# Tuning a minibinder against a LytTR-type domain

The target is an HTH LytTR-type domain-containing protein from Paucilactobacillus.

Target sequence: MKVNFHQDKSLLDNEMVVEVSANQLSQPVIDLIKTLSNDNYSSKVLPITIDDKTKMIQFKDIIAIEVLKTDLTIVTNSQIFEVKGQLKNMLSKLPIESFAQVSKSAIINLDHLQSIEAGFSGNMVAILSHQVKMGISRKYLSDLKLKLRM

Starting minibinder: MKFEIELTEEEAEIFERAHNRYFTAFLAEIMERSGDGEGDEEDKRVTRAMNRMYLKIYFALQEFKKENAQ

A model of the two together, with the target as the first chain:
Amino acid sequence: MKVNFHQDKSLLDNEMVVEVSANQLSQPVIDLIKTLSNDNYSSKVLPITIDDKTKMIQFKDIIAIEVLKTDLTIVTNSQIFEVKGQLKNMLSKLPIESFAQVSKSAIINLDHLQSIEAGFSGNMVAILSHQVKMGISRKYLSDLKLKLRM
Amino acid sequence: MKFEIELTEEEAEIFERAHNRYFTAFLAEIMERSGDGEGDEEDKRVTRAMNRMYLKIYFALQEFKKENAQ
């Protein structure tokens, strides 16, 4: 692979253009283009507002998010945050490949999912880091299984 | 209103085991009786409280163990 730099003074100071040239649009080329386009994910944090201050929570530290009415609880590796909001708005701010809704009231981080266990009656419970537990409702179970290739 | 309690390490560890057994059974009961697995508003309040209680004790116990492992 050859990499060249050429200066283009018609671009803005923070602007760059990457051109990929190849014999054909192969899977390795597609993967490279996806990697280069992921600058949209430069923020790896979820911003929240607590007491008129903005706090940044790293996605990797989030275990689960619950809602009761408009009271969101964000469970992390080290502490619990409580904010006002709606679960669907929170879900839209999270990386879709790592997070899944498991009920009307809960989102889990799949990177923190340790097991899915059948309860006494065959119902499903997600076991997450630090023994955090969330019930998986039937409406969301099939989508979760598909996302986990189960 | 909040208050403080003191726990020995043994009390905290026994609580963690008892809590996990009860909470697993509680979630299973919600799934069985609710048809769709969502539970009612009271079930959601209890689930939130159970996770919060466990995590508070878990975080405190981990900090205690770090301070005493030296």

Nothing here was measured in a lab: every structure and outcome is a computer prediction.

## 1. A28N+E38Y

The binder's A28, in helix 1, makes a backbone hydrogen bond to target N123. Its loop residue E38 lies against target S103, K104 and S137, hydrogen-bonding to the last two.

Predicted binding strength is far lower than for the starting design, which remains the running best. The variant has no reliable pose, so neither mutation can be singled out.

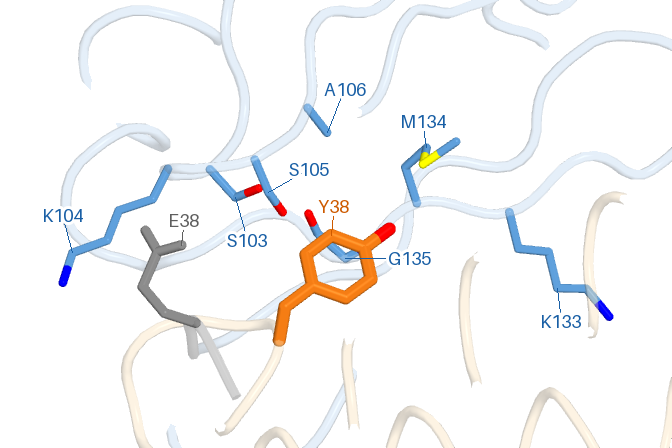
E38Y near target S103, K104 and S105, with the old side chain gray, the new one orange and target residues blue. Each close-up shows one of several predicted models, with close polar atoms joined by dashes; a bond that most other predictions lack is treated as absent in the text.

## 2. D36N+R52N

Binder loop residue D36 pairs backbone to backbone with target R138. R52, in helix 2, rests on target I80 and forms a salt bridge with E82.

Upon D36N+R52N, the complex is predicted to form less readily, and both are dropped. The binder's placement becomes uncertain. Each mutation removes a charge near an oppositely charged target residue, which may contribute.

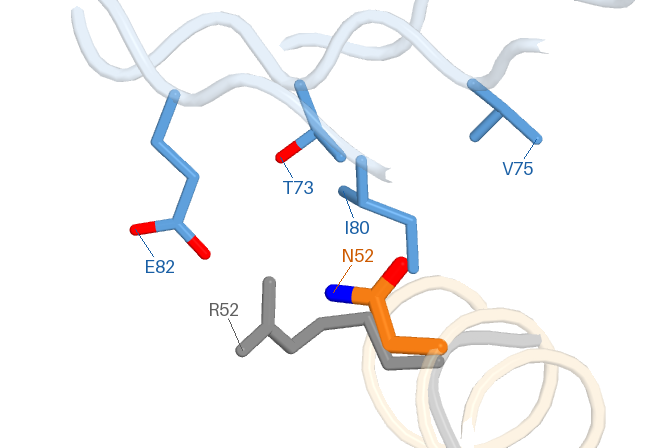
R52N with target T73, V75, I80 and E82.

## 3. N20T+E38D

N20, in binder helix 1, hydrogen-bonds to target K133, while E38 bonds to the target's K104 backbone and S137.

Versus the running best, this variant is predicted to be the weaker binder and is discarded. No dependable pose emerges. Both replacements have less reach and might fall short of their partners.

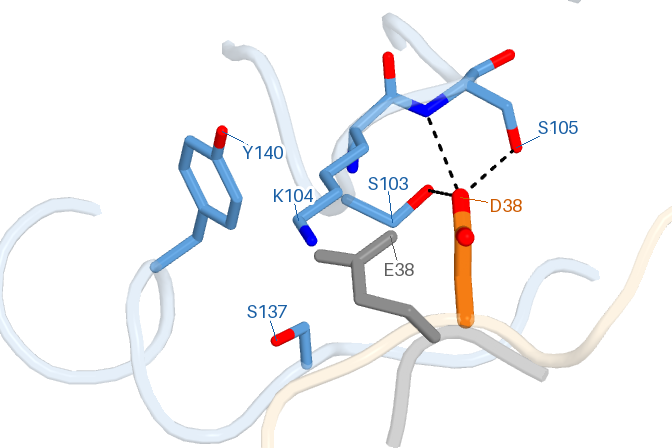
E38D with target S103, K104, S105 and S137.

## 4. H19M+M31Q

In binder helix 1, H19 has no stable contact with the target, and M31 leans on target N123.

Taken together, the mutations appear binding-neutral in the prediction and are not kept. M19 still makes no lasting contact. Q31 stays against target N123 and adds a hydrogen bond through its own backbone, suggesting that a polar side chain of similar length serves equally well.

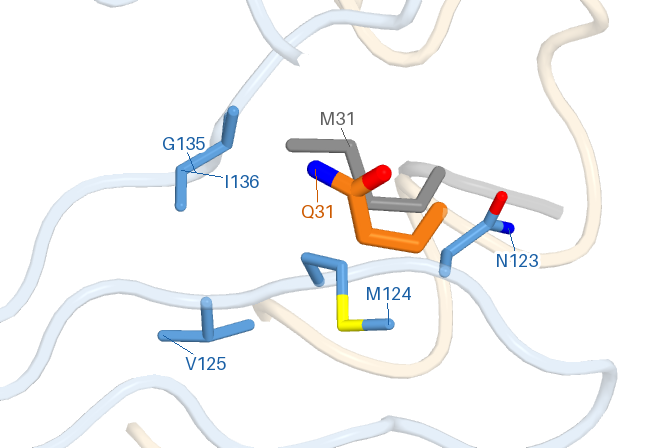
M31Q with target N123, M124 and V125.

## 5. R52K+Y58L

In binder helix 2, R52 meets target I80 and E82, and Y58 both touches and hydrogen-bonds to target H130.

R52K+Y58L is expected to leave complex formation about unchanged, so the running best stands. K52 preserves both contacts and also touches target T73, as befits another long, positive side chain. L58 stays against H130 without the hydrogen bond, which seems dispensable.

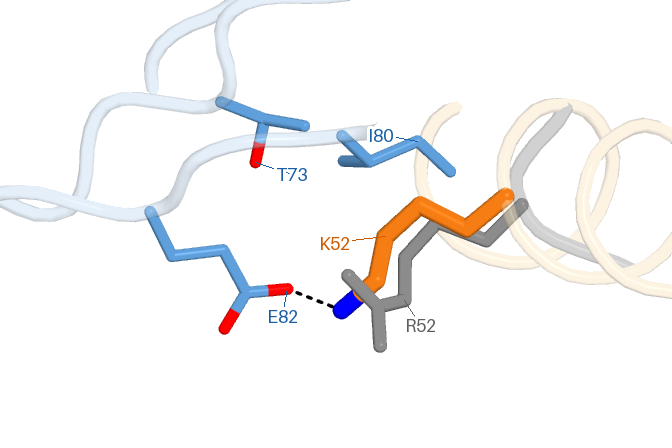
R52K with target T73, I80 and E82.

## 6. G35D+L55D

The backbone of binder loop residue G35 hydrogen-bonds to target R138. L55, in helix 2, nestles against target V75, I80 and V132.

Predicted binding strength falls far below that of the running best, and the pair is rejected. There is no trustworthy pose. Burying a charge among three hydrophobic side chains is probably costly, though losing glycine's flexibility could also matter.

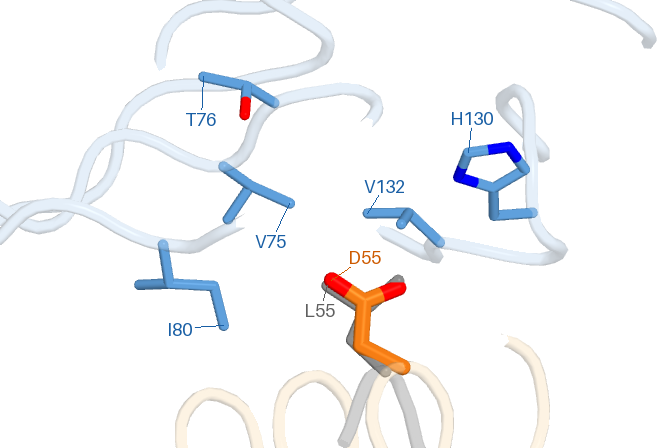
L55D with target V75, I80 and V132.

## 7. E38Y+R45L

Binder E38 contacts target S103, K104 and S137, and R45, in helix 2, lies on target L68.

Upon E38Y+R45L, the modelled complex forms about as readily, and neither is adopted. Y38 only grazes target S103 and S105, while L45 retains the L68 contact. The glutamate's hydrogen bonds therefore seem expendable here. Variant 1's loss may have come from A28N, or R45L may be compensating now.

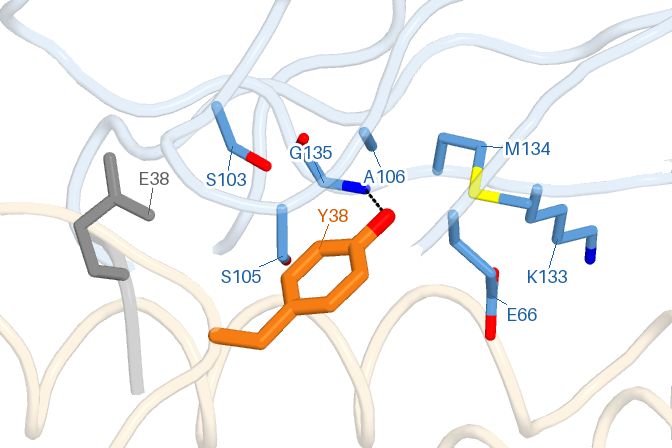
E38Y with target S103, S105 and A106.

## 8. D36N+Y58R

Binder D36 shares a backbone hydrogen bond with target R138, and Y58 bonds to target H130.

Against the running best, this variant is predicted to bind more weakly and is set aside. Its pose is unresolved. D36N has now featured in two weaker variants, hinting that negative charge near R138 helps, but it is never tested alone.

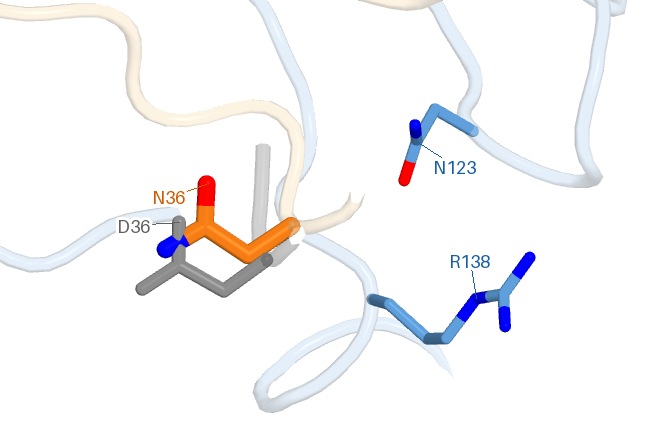
D36N with target N123 and R138.

## 9. N20Q+A28F

In binder helix 1, N20 hydrogen-bonds to target K133, and A28 offers only a backbone bond to target N123.

Together, the mutations appear to favor predicted binding strongly, and this variant becomes the running best. F28 spreads across target E117, A118, G119, N123, M124 and V125. Q20 bonds to target K133 and the Q131 backbone, and binder T24 also gains a bond to K133. The ring plausibly covers a surface that alanine left bare, while glutamine reaches further, but their shares cannot be separated.

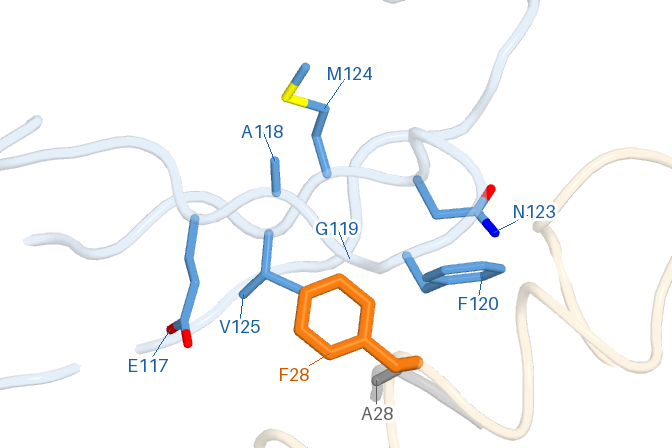
A28F with target E117, A118, G119, N123, M124 and V125.

## 10. E32N+L55A

E32, in binder helix 1, hydrogen-bonds to target S121 and N123. L55 sits on target V75 and I80.

E32N+L55A is expected to disfavor complex formation heavily and is not carried forward. N32 keeps both bonds, whereas A55 touches only I80. As in variant 6, lost hydrophobic packing at position 55 is the likelier cause.

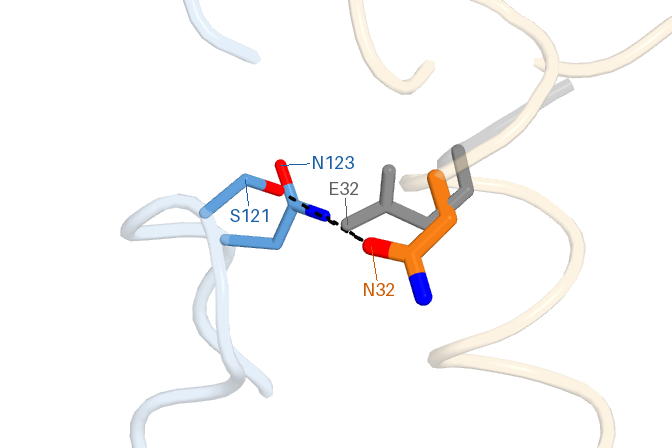
E32N with target S121 and N123.

## 11. F23H+E38A

F23, in binder helix 1, lies against target K133, and E38 reaches target S103, K104 and S137.

Binding strength is predicted to be much lower than for the running best, so both are dropped. H23 still touches K133, but A38 loses its hold on the target. Since variant 7 tolerates losing the glutamate's bonds, the cause may be alanine's small size or histidine's poorer match to the lysine's hydrocarbon stem.

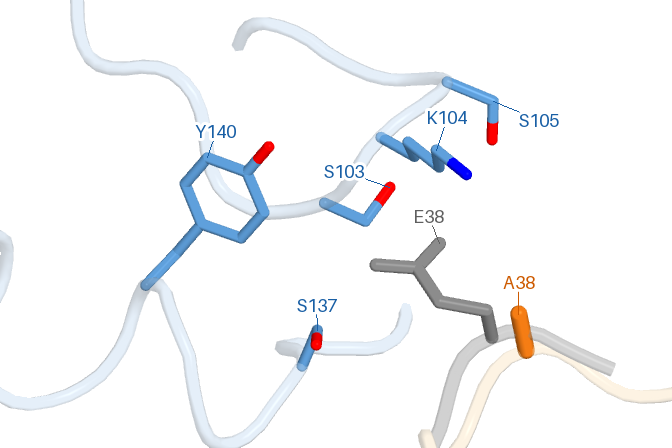
E38A with target S103, K104, S105 and S137.

## 12. K44R+R48S

In binder helix 2, K44 just brushes target L68, while R48 rests on L68 and forms a salt bridge with target E82.

Upon K44R+R48S, the complex is predicted to form more readily, making this the running best. R44 only skims target L68 and S105, and S48 skims E66. Binder R52 gains contact with target T73 but loses its own bridge to E82. These contacts do not explain the gain.

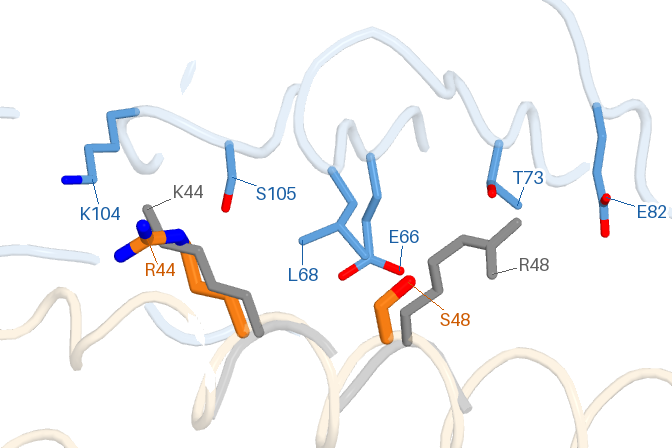
R48S and K44R with target E66, L68, E82 and S105.

## 13. R44K+Y54I

Binder R44 lightly touches target L68 and S105. Y54, in helix 2, hydrogen-bonds to the backbone of target H130.

Versus the running best, the variant is probably the weaker binder in this prediction, and it is rejected. K44 settles against S105, while I54 makes only glancing contact with target H130 and Q131. Isoleucine lacks tyrosine's reach and hydroxyl, which may explain the loss, though undoing K44R could contribute.

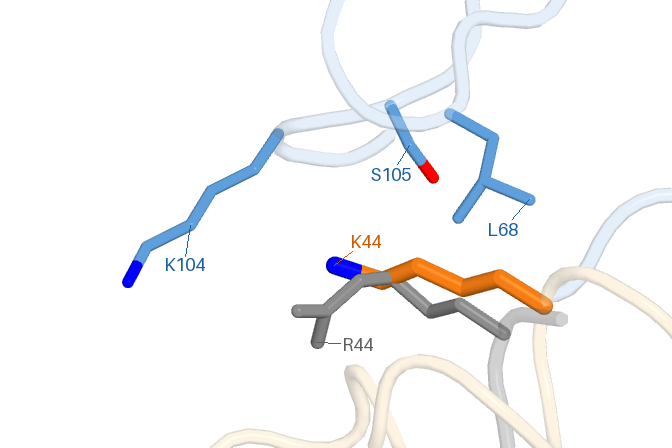
R44K with target L68, K104 and S105.

## 14. R52Y+Y58T

Binder R52 now rests on target T73, and Y58 touches and bonds to target H130.

As a pair, the mutations appear neutral for predicted binding and are not retained. Y52 covers target T73, V75 and I80 and hydrogen-bonds to E66, while T58 has no persistent contact. A gain may offset a loss, or both positions may simply be tolerant.

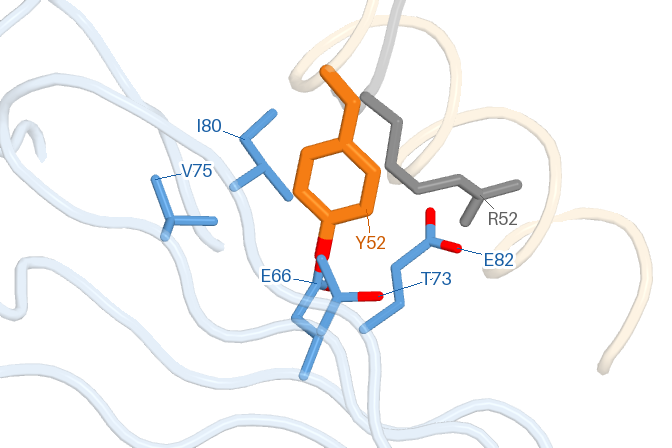
R52Y with target E66, T73, V75 and I80.

## 15. E32V+K56Y

Binder E32 now only grazes target F120, S121 and N123. K56, in helix 2, is at the fringe of target I80 and E82.

E32V+K56Y likely leaves modelled complex formation unaffected, and the running best holds. V32 remains peripheral. Y56 lies on I80 and hydrogen-bonds to E82, perhaps just making up for the lost positive charge.

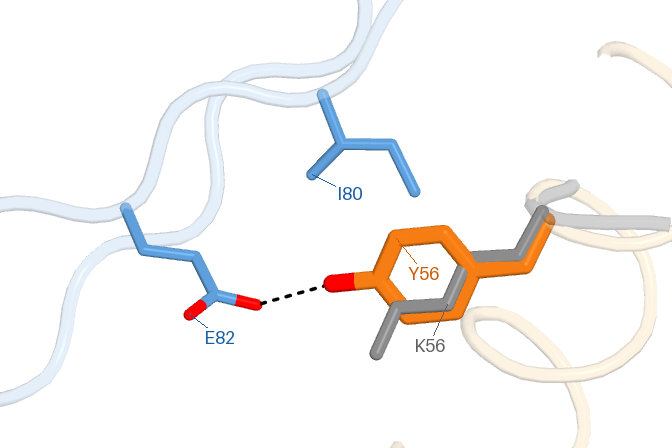
K56Y with target I80 and E82.

## 16. K56Q+F59E

Binder K56 sits loosely by target I80 and E82. F59, further along helix 2, covers target N77, S78, Q79 and H130.

Predicted binding strength is far below that of the running best, and the variant is discarded. Q56 has no consistent contact, and E59 only brushes N77. Swapping a broad ring for a carboxylate probably costs the most, although K56Q also removes a charge near E82.

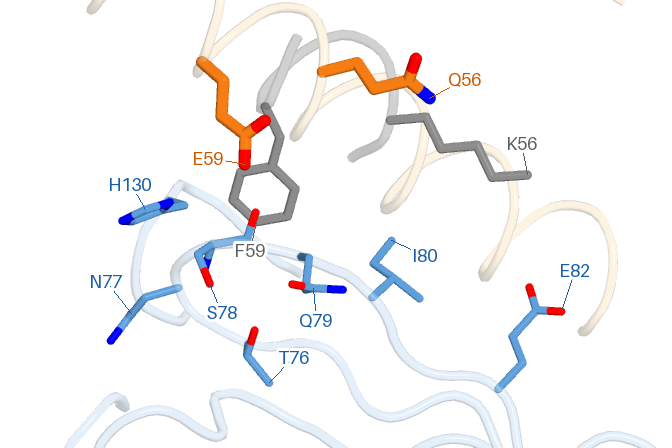
F59E and K56Q with target N77, S78, Q79, E82 and H130.

## 17. G37D+S48T

Binder loop residue G37 makes faint contact with target S137, as S48 does with target E66.

Upon G37D+S48T, the complex is expected to form about as readily, so neither is kept. T48 stays marginal. D37 lies against target S137 and R138, forming a salt bridge with R138 and a hydrogen bond to its backbone. Binder D36 loses its own bond to R138, so the loop may just be trading one attachment for another.

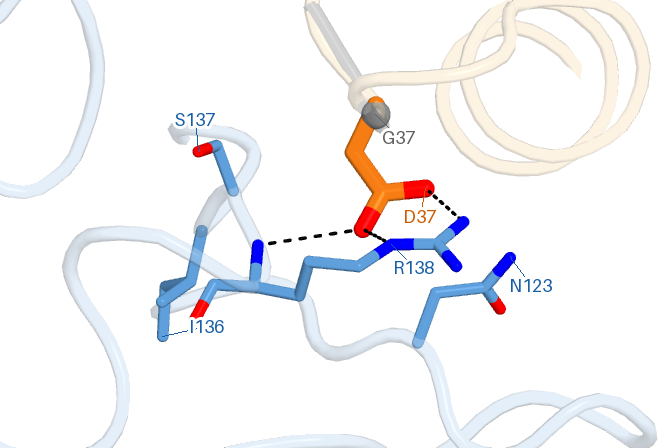
G37D with target S137 and R138.

## 18. R45E+K56R

Binder R45 lies on target L68, and K56 scarcely reaches target I80 and E82.

Compared with the running best, this variant is predicted to be the stronger binder and takes its place. E45 keeps the L68 contact, while R56 rests on I80 and forms a salt bridge with E82. Arginine's reach may help, and E45 may remove repulsion from nearby target K69. Neither mutation is tested alone.

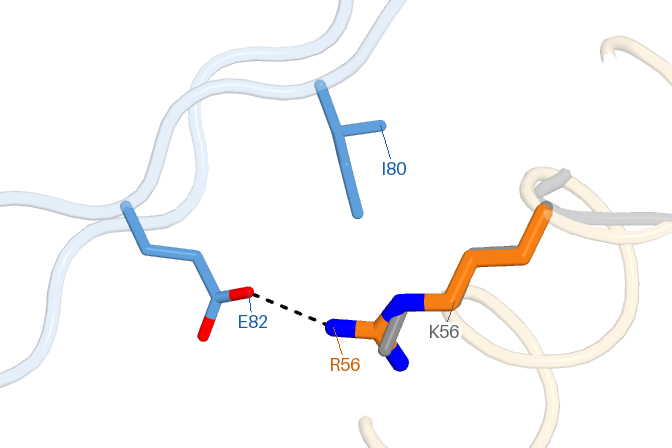
K56R with target I80 and E82.

## What the predictions favor

The best design overall carries N20Q+A28F+K44R+R45E+R48S+K56R. It has a confidently modelled interface and is predicted to bind far better than the starting design.

Final sequence: MKFEIELTEEEAEIFERAHQRYFTAFLFEIMERSGDGEGDEEDREVTSAMNRMYLRIYFALQEFKKENAQ

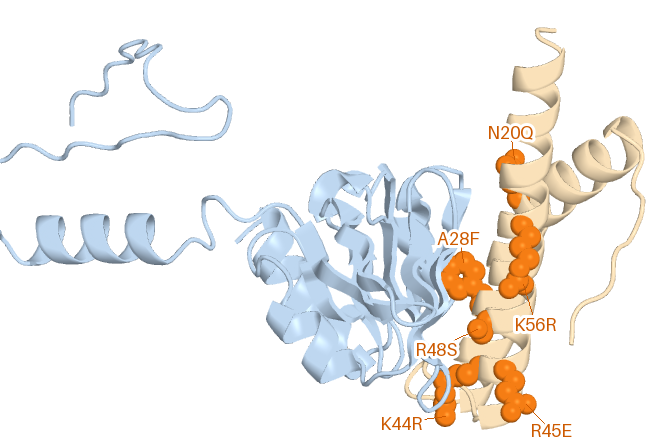
The final complex, with the target pale blue, the binder pale orange and side chains that differ from the start as orange spheres.

Every mutation came paired with another, so individual preferences are inferences. In binder helix 1, the predictions favor a large aromatic at position 28, over target E117 to G119 and N123 to V125. They also favor glutamine at 20 and phenylalanine at 23, which flank target K133 along with binder T24 and L27.

In helix 2, they favor leucine at 55 on target V75 and I80, phenylalanine at 59 over target N77 to Q79, and tyrosine at 54 reaching the target's H130 backbone. Arginine at 56 suits target E82, and glutamate at 45 suits the surroundings of target L68 and K69. Arginine at 44 with serine at 48 is preferred for unclear reasons. Position 52 accepts arginine, lysine or tyrosine, all long enough to reach target T73 and I80.

In the binder's loop, G35 and D36 hold target R138 through their backbones, and E38 is a sound choice near target S137, though replaceable in one setting.

The predictions argue against shrinking or charging position 55, putting an acid at 59, neutralizing D36 or shortening E38. Extra contacts alone are not enough: those made by Y52, Y56 and D37 come with no net predicted gain.